# Designing a minibinder for a WXG100 protein

The target is a WXG100 family type VII secretion target from Streptomyces mirabilis.

Target sequence: MTAQYSMTFAQVNAVVQDLFAASRSIQEEMQKLDGDVKRLMSQWDGSAVEAYGVAQRDWNQAIATQMTTLQSAGSTLEAVAGNTLRVEQQNTAMFGGR

Starting binder sequence: DIEEKLEKAYEIRETAEELIKELEEEGDGDEEIKRRIRVLKEVLESMPAFDAAERYNEVVEELLR

Every structure and binding effect described here is a computational prediction, not a measurement.

## The binder's first helix and the turn into the second

Is mutating binder isoleucine 2 to leucine and glutamate 32 to aspartate favourable? Ile2 rests on target Glu29 and Met30, while Glu32 has no steady contact.

Yes, predicted binding improves, and this variant becomes the current lead. Leu2 also reaches target Ile26, and Asp32 meets target Phe9. Either new contact could explain the gain.

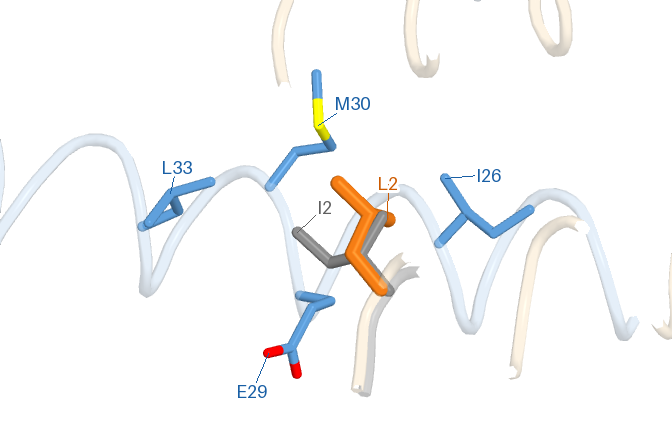
Isoleucine 2 to leucine near target Ile26, Glu29, Met30 and Leu33, with the old side chain gray, the new one orange and target residues blue. Throughout, dashed lines are the polar contacts of just the one model drawn; a bond that most other predictions lack is treated as absent in the text.

Which way does binding move with alanine 9 to valine, leucine 19 to phenylalanine and alanine 53 to methionine? In the target, Ala9 grazes Leu19, Ala22 and Ile26, binder Leu19 touches Gln11 and Val12, and Ala53 meets Met30 and Trp59.

Sharply downward, in the prediction, with no reliable bound arrangement. All three side chains grow, so crowding is plausible.

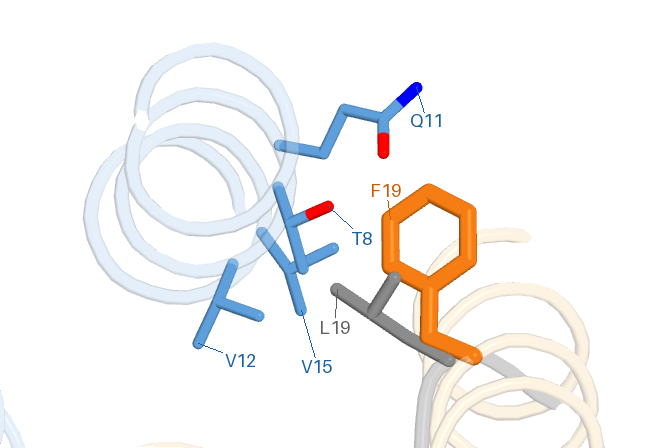
Leucine 19 to phenylalanine near target Thr8, Gln11, Val12 and Val15.

If only improvements are worth making, does isoleucine 12 to arginine with methionine 47 to tryptophan qualify? Ile12 lies against target Asp18 and Leu19, and Met47 against target Leu19, Gln66 and Leu70.

It doesn't; predicted binding falls steeply. Arg12 adds a salt bridge to target Asp18, but Trp47 keeps only target Leu19. A rigid ring may fit poorly where flexible methionine lay.

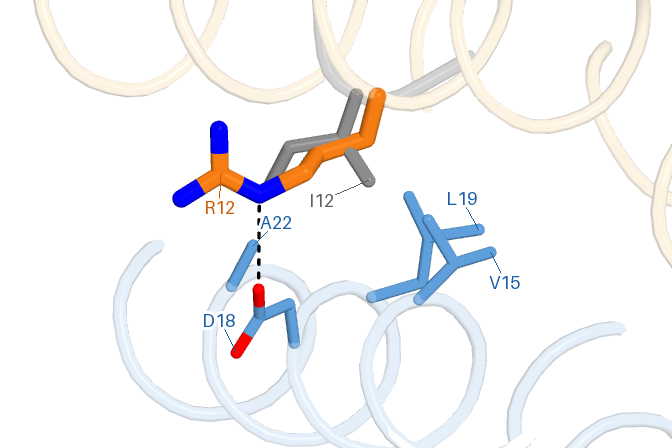
Isoleucine 12 to arginine near target Val15, Asp18, Leu19 and Ala22.

Do aspartate 30 to arginine and aspartate 32 to serine make the binder less effective? Asp30, in the loop, brushes target Tyr5, and Asp32 touches target Phe9.

Yes, it is predicted to be far less effective, and its placement becomes uncertain. Removing two negative charges may unsettle the turn into helix 2.

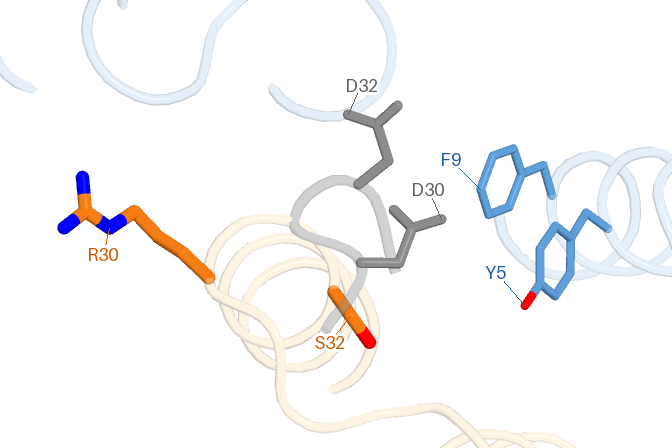
Aspartate 30 to arginine and aspartate 32 to serine, overlaid on the earlier design's pose near target Tyr5 and Phe9.

## Along the binder's second helix

Would aspartate 32 to glutamate, phenylalanine 50 to glycine and valine 59 to methionine disrupt binding? Asp32 meets target Phe9, Phe50 spans target Leu19, Ser23, Ile26 and Gln66, and Val59 touches target Ala51 and Ala55.

Yes, modelled binding is severely disrupted, leaving no dependable complex. Glycine removes a ring and could loosen the helix, though its share of the blame is unknown.

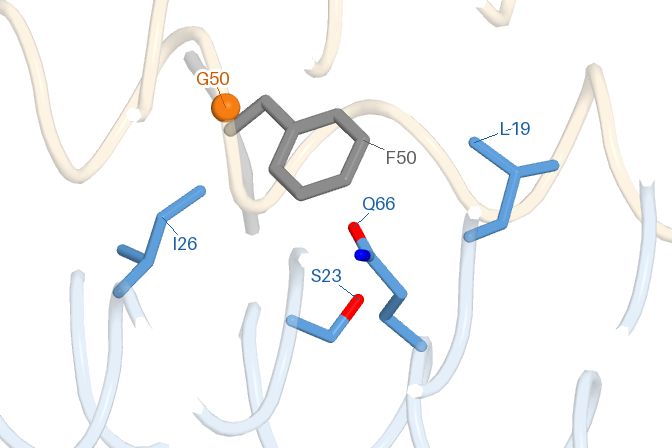
Phenylalanine 50 to glycine near target Leu19, Ser23, Ile26 and Gln66.

Is leucine 2 to asparagine with alanine 52 to serine worth pursuing? Leu2 covers target Ile26, Glu29 and Met30, and Ala52 sits on target Trp59.

No, it is expected to bind much worse. Ser52 hydrogen-bonds to target Asp58 and the Trp59 backbone, but Asn2 hardly reaches its patch. The lost hydrophobic cover probably outweighs the new bonds.

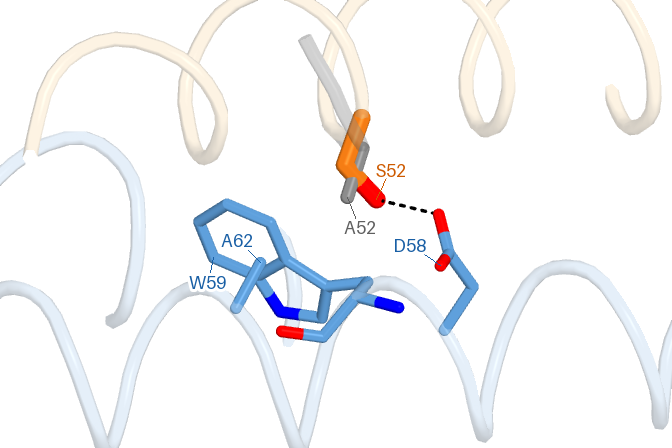
Alanine 52 to serine near target Asp58, Trp59 and Ala62.

Are isoleucine 12 to valine, phenylalanine 50 to tyrosine and leucine 63 to methionine favourable together? Ile12 touches target Asp18 and Leu19, Phe50 lies between target Ile26 and Gln66, and Leu63 meets target Trp44 and Ala48.

No, the prediction is unfavourable. All three keep their neighbours, Val12 adds target Val15, and Tyr50 hydrogen-bonds to target Ser23, Gln66 and the Leu19 backbone. These contacts do not explain the decline.

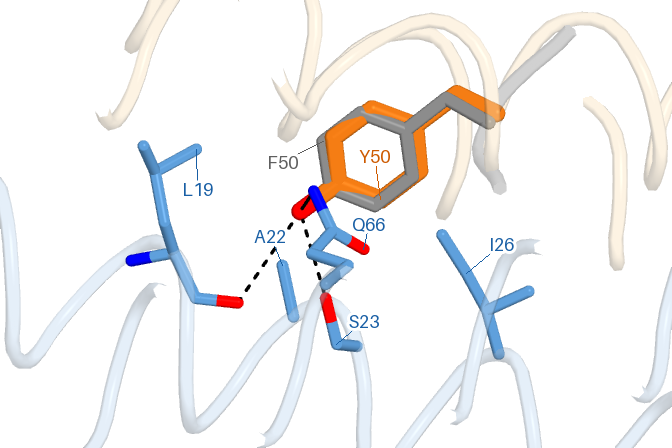
Phenylalanine 50 to tyrosine near target Leu19, Ala22, Ser23, Ile26 and Gln66.

Where does binding go with isoleucine 33 to leucine, arginine 36 to isoleucine and phenylalanine 50 to alanine? Ile33 touches target Tyr5 and Phe9, Arg36 target Phe9 and Val12, and Phe50 the patch around target Ile26.

Downward, by prediction. Leu33 and Ile36 both lose target Phe9, and Ala50 only skims target Gln66. Uncovering the target's Phe9 ring may contribute.

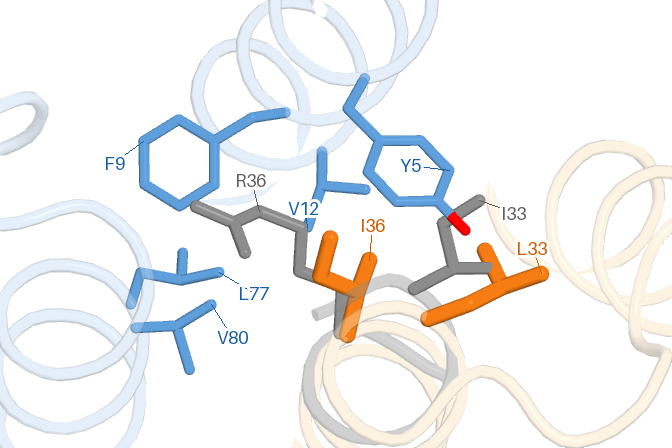
Arginine 36 to isoleucine and isoleucine 33 to leucine near target Tyr5, Phe9, Val12, Leu77 and Val80.

Do aspartate 32 to glutamate, arginine 36 to lysine and alanine 49 to proline count as an improvement? Asp32 touches target Phe9, and Arg36 target Phe9 and Val12. Ala49 nestles among target Trp59, Ala62, Ile63 and Gln66, hydrogen-bonding to the last through its backbone.

They don't; computed binding drops. Glu32 shifts to target Val80, Lys36 loses target Val12, and Pro49 retains only target Ala62 and Gln66. Proline has no backbone NH, which may explain the missing hydrogen bond.

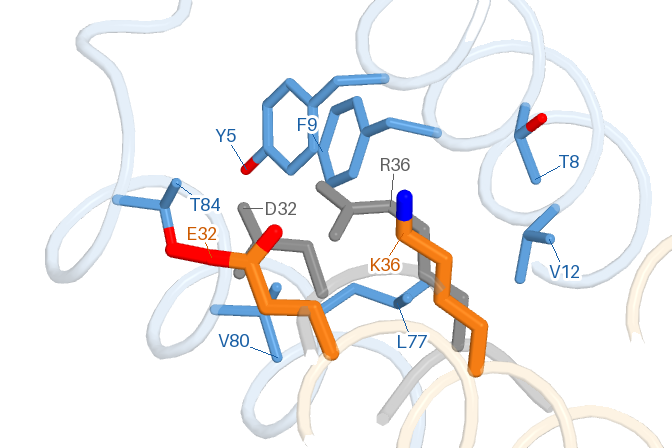
Arginine 36 to lysine and aspartate 32 to glutamate near target Tyr5, Thr8, Phe9, Val12, Leu77, Val80 and Thr84.

Do leucine 19 to isoleucine and alanine 53 to valine weaken the binder? Binder Leu19 contacts target Gln11 and Val12, and Ala53 target Met30 and Trp59.

Yes, greatly, according to the model, which finds no convincing placement. Both replacements branch next to the backbone, which can be awkward in a closely packed helix.

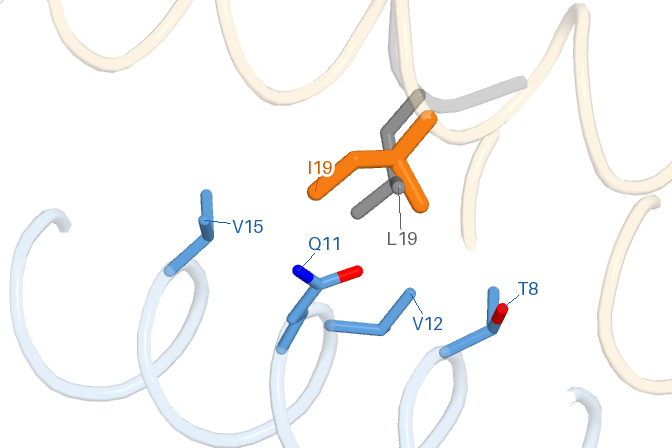
Leucine 19 to isoleucine near target Thr8, Gln11, Val12 and Val15.

## The ends and middle of the interface

Would glutamate 26 to methionine, serine 46 to threonine and leucine 63 to methionine disrupt binding? Glu26 hydrogen-bonds to target Gln4, Ser46 touches target Thr69, and Leu63 meets target Trp44 and Ala48.

No, they enhance predicted binding, and all three enter the current lead. Met26 lies on target Tyr5 and Thr8, Thr46 hydrogen-bonds to target Gln66 through side chain and backbone, and Met63 adds target Ala51 and Tyr52. Each could help, although Met63 also appeared in a weaker variant.

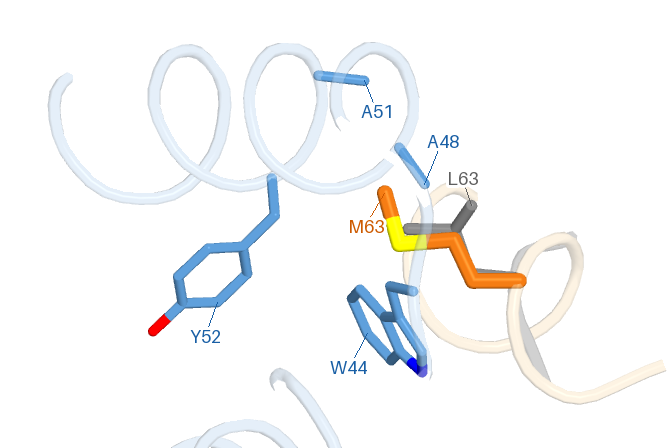
Leucine 63 to methionine near target Trp44, Ala48, Ala51 and Tyr52.

Is leucine 6 to isoleucine with arginine 35 to glutamine worth taking further? Leu6 touches target Ile26, and Arg35 target Thr76 and Val80.

Not for binding, which is predicted to stay about level, so the current lead stands. Ile6 keeps target Ile26 and Gln35 keeps target Thr76, suggesting that both positions have some latitude.

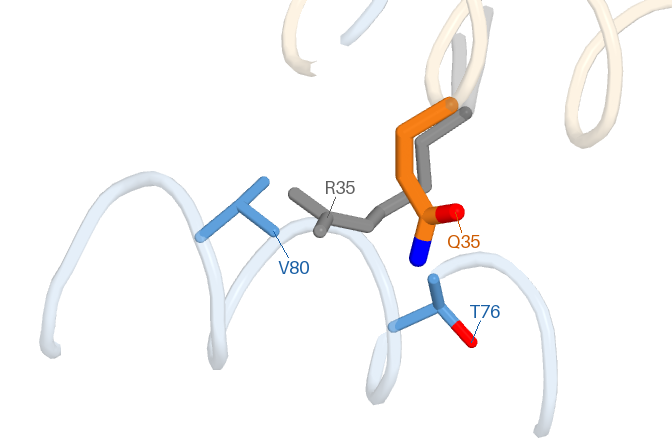
Arginine 35 to glutamine near target Thr76 and Val80.

Are leucine 6 to valine, leucine 40 to methionine and alanine 53 to tyrosine a favourable set? The original residues touch target Ile26, Val12, and Met30 with Trp59, respectively.

No, they are computed to be very unfavourable, with no trustworthy binding mode. Enlarging Ala53 again accompanies a steep loss, hinting at limited room, though it is never changed alone.

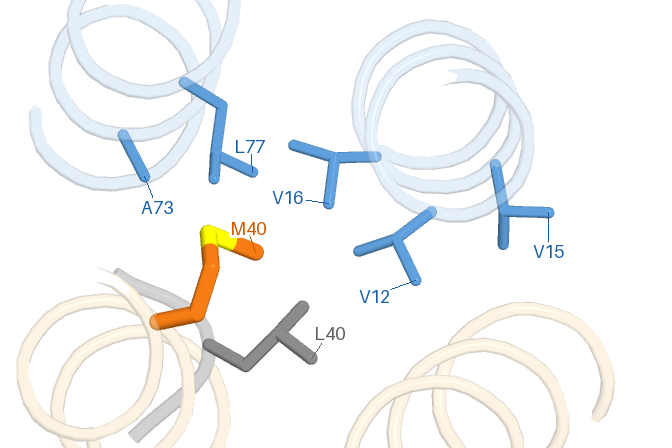
Leucine 40 to methionine near target Val12, Val15, Val16, Ala73 and Leu77.

How does binding respond to glutamate 22 to threonine and methionine 26 to leucine? Glu22 lightly touches target Thr8 and Gln11, and Met26 rests on target Tyr5 and Thr8.

It plunges in the prediction. Thr22 has no steady partner, Leu26 touches only target Gln4, and binder Thr46 loses its hydrogen bonds to target Gln66. Methionine's unbranched reach may suit this end better.

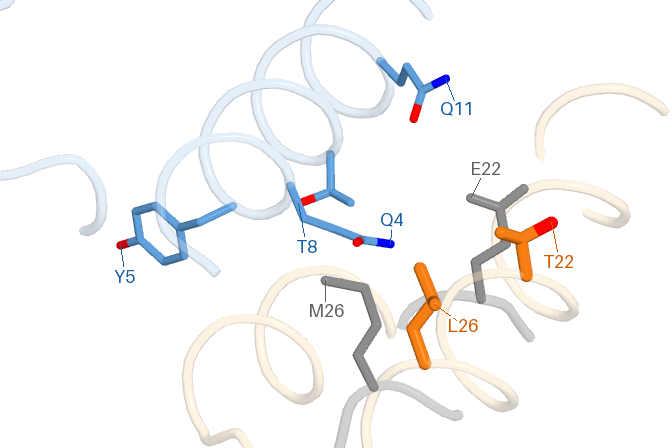
Methionine 26 to leucine and glutamate 22 to threonine near target Gln4, Tyr5, Thr8 and Gln11.

Do leucine 6 to lysine, alanine 9 to glutamate and threonine 46 to asparagine qualify as a gain? Leu6 touches target Ile26, Ala9 grazes target Leu19, Ala22 and Ile26, and Thr46 hydrogen-bonds to target Gln66.

They don't; expected binding falls a long way, and no clear complex emerges. Two charges facing a hydrophobic patch are a likely cause.

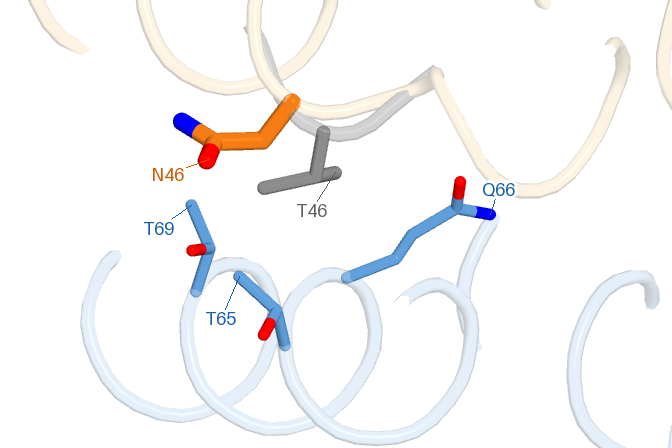
Threonine 46 to asparagine near target Thr65, Gln66 and Thr69.

## Around target Tyr52, Trp59 and Phe9

Do leucine 19 to phenylalanine, alanine 52 to glutamine and tyrosine 56 to methionine reduce the binder's effectiveness? Binder Leu19 touches target Gln11, Val12 and Val15, and Ala52 target Trp59. Tyr56 sits among target Met30, Leu33, Tyr52, Ala55 and Gln56 and hydrogen-bonds to target Asp34.

Yes, predicted binding weakens. Phe19 and Gln52 keep the same partners, while Met56 trades target Leu33 and Asp34 for Trp59. Binder Thr46 also loses its backbone bond to target Gln66, but no single cause stands out.

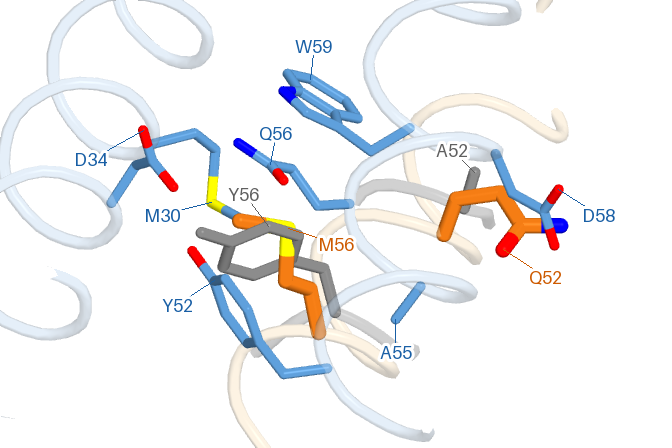
Tyrosine 56 to methionine and alanine 52 to glutamine near target Met30, Asp34, Tyr52, Ala55, Gln56, Asp58 and Trp59.

Would arginine 35 to alanine, asparagine 57 to arginine and valine 60 to alanine harm binding? Arg35 touches target Thr76 and Val80, Asn57 brushes target Leu33, and Val60 meets target Val37.

No, modelled binding improves, and these mutations join the current lead. Ala35 and Arg57 make only glancing contact, while Ala60 settles against target Leu33 and Tyr52. Binder Tyr56 swaps its hydrogen bond to target Asp34 for bonds to Tyr52 and Gln56. The smaller Ala60 may let the helix seat better.

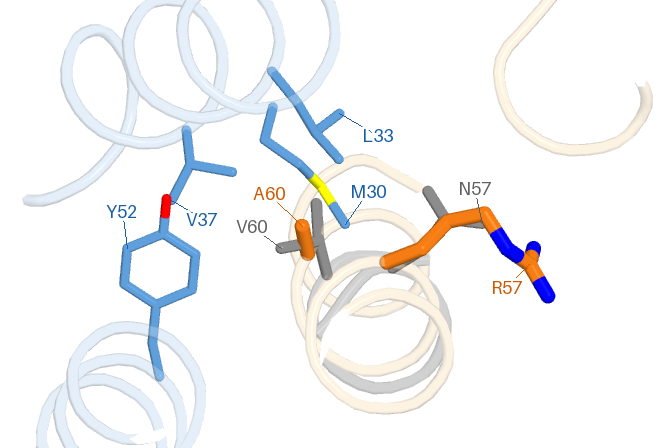
Valine 60 to alanine and asparagine 57 to arginine near target Met30, Leu33, Val37 and Tyr52.

Is arginine 36 to methionine with phenylalanine 50 to valine worth pursuing? Arg36 touches target Phe9 and Val12, and Phe50 target Leu19, Ile26 and Gln66.

Not for binding; the prediction is about the same, and neither is kept. Met36 adds target Tyr5, while Val50 has no lasting contact. A gain may offset a loss, or the Phe50 ring may be dispensable here.

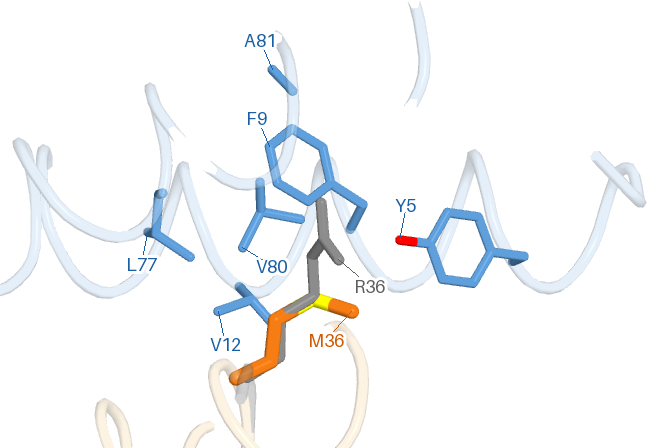
Arginine 36 to methionine near target Tyr5, Phe9, Val12, Leu77, Val80 and Ala81.

Are arginine 13 to phenylalanine, arginine 36 to methionine and tyrosine 56 to glycine favourable? Arg13 has no steady contact, Arg36 touches target Phe9 and Val12, and Tyr56 lies by target Trp59, hydrogen-bonding to target Tyr52 and Gln56.

They are predicted to be roughly neutral, so the current lead remains. Phe13 reaches target Leu19 and Met36 adds target Tyr5, perhaps compensating for Gly56, which scarcely touches the target.

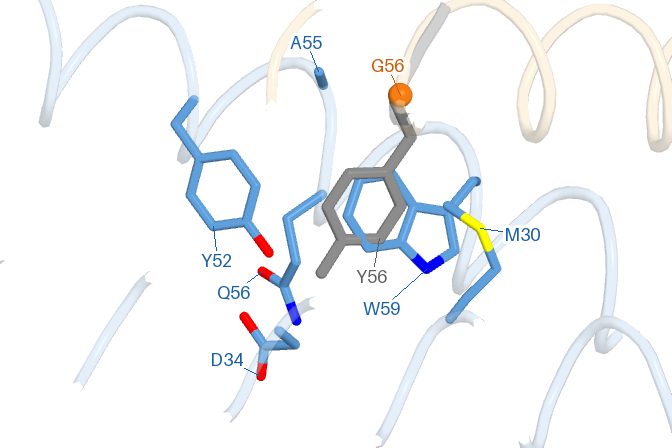
Tyrosine 56 to glycine near target Met30, Asp34, Tyr52, Ala55, Gln56 and Trp59.

## What the target wants

The best design carries Leu2, Met26, Asp32, Ala35, Thr46, Arg57, Ala60 and Met63. It is predicted to bind far better than the starting binder, with a confidently modelled interface.

Final binder sequence: DLEEKLEKAYEIRETAEELIKELEEMGDGDEDIKARIRVLKEVLETMPAFDAAERYREVAEEMLR

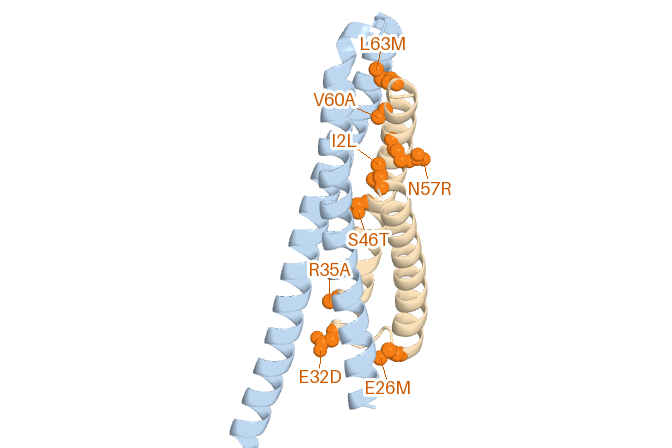
The final complex, with the target pale blue, the binder pale orange and side chains that differ from the start as orange spheres.

The predictions favor hydrophobic cover along both binder helices, though grouped mutations leave individual credit uncertain. Binder Leu2 and Leu6 cover target Ile26, Ile12 and Met47 meet target Leu19, and Met63 reaches target Trp44 and Tyr52. Binder Met26, Asp32, Ile33 and a long side chain at 36 surround target Tyr5 and Phe9.

The favored design hydrogen-bonds to target Gln66 through Thr46 and keeps small alanines at binder positions 9, 49, 53 and 60. Binder Phe50 and Tyr56 make broad contacts, yet each can be replaced with little predicted cost when other mutations add hydrophobic contact.

The predictions argue against polar or charged residues at binder positions 2, 6 and 9, bulk at 53, tryptophan at 47 and proline at 49. An added salt bridge or hydrogen bond does not by itself signal better predicted binding.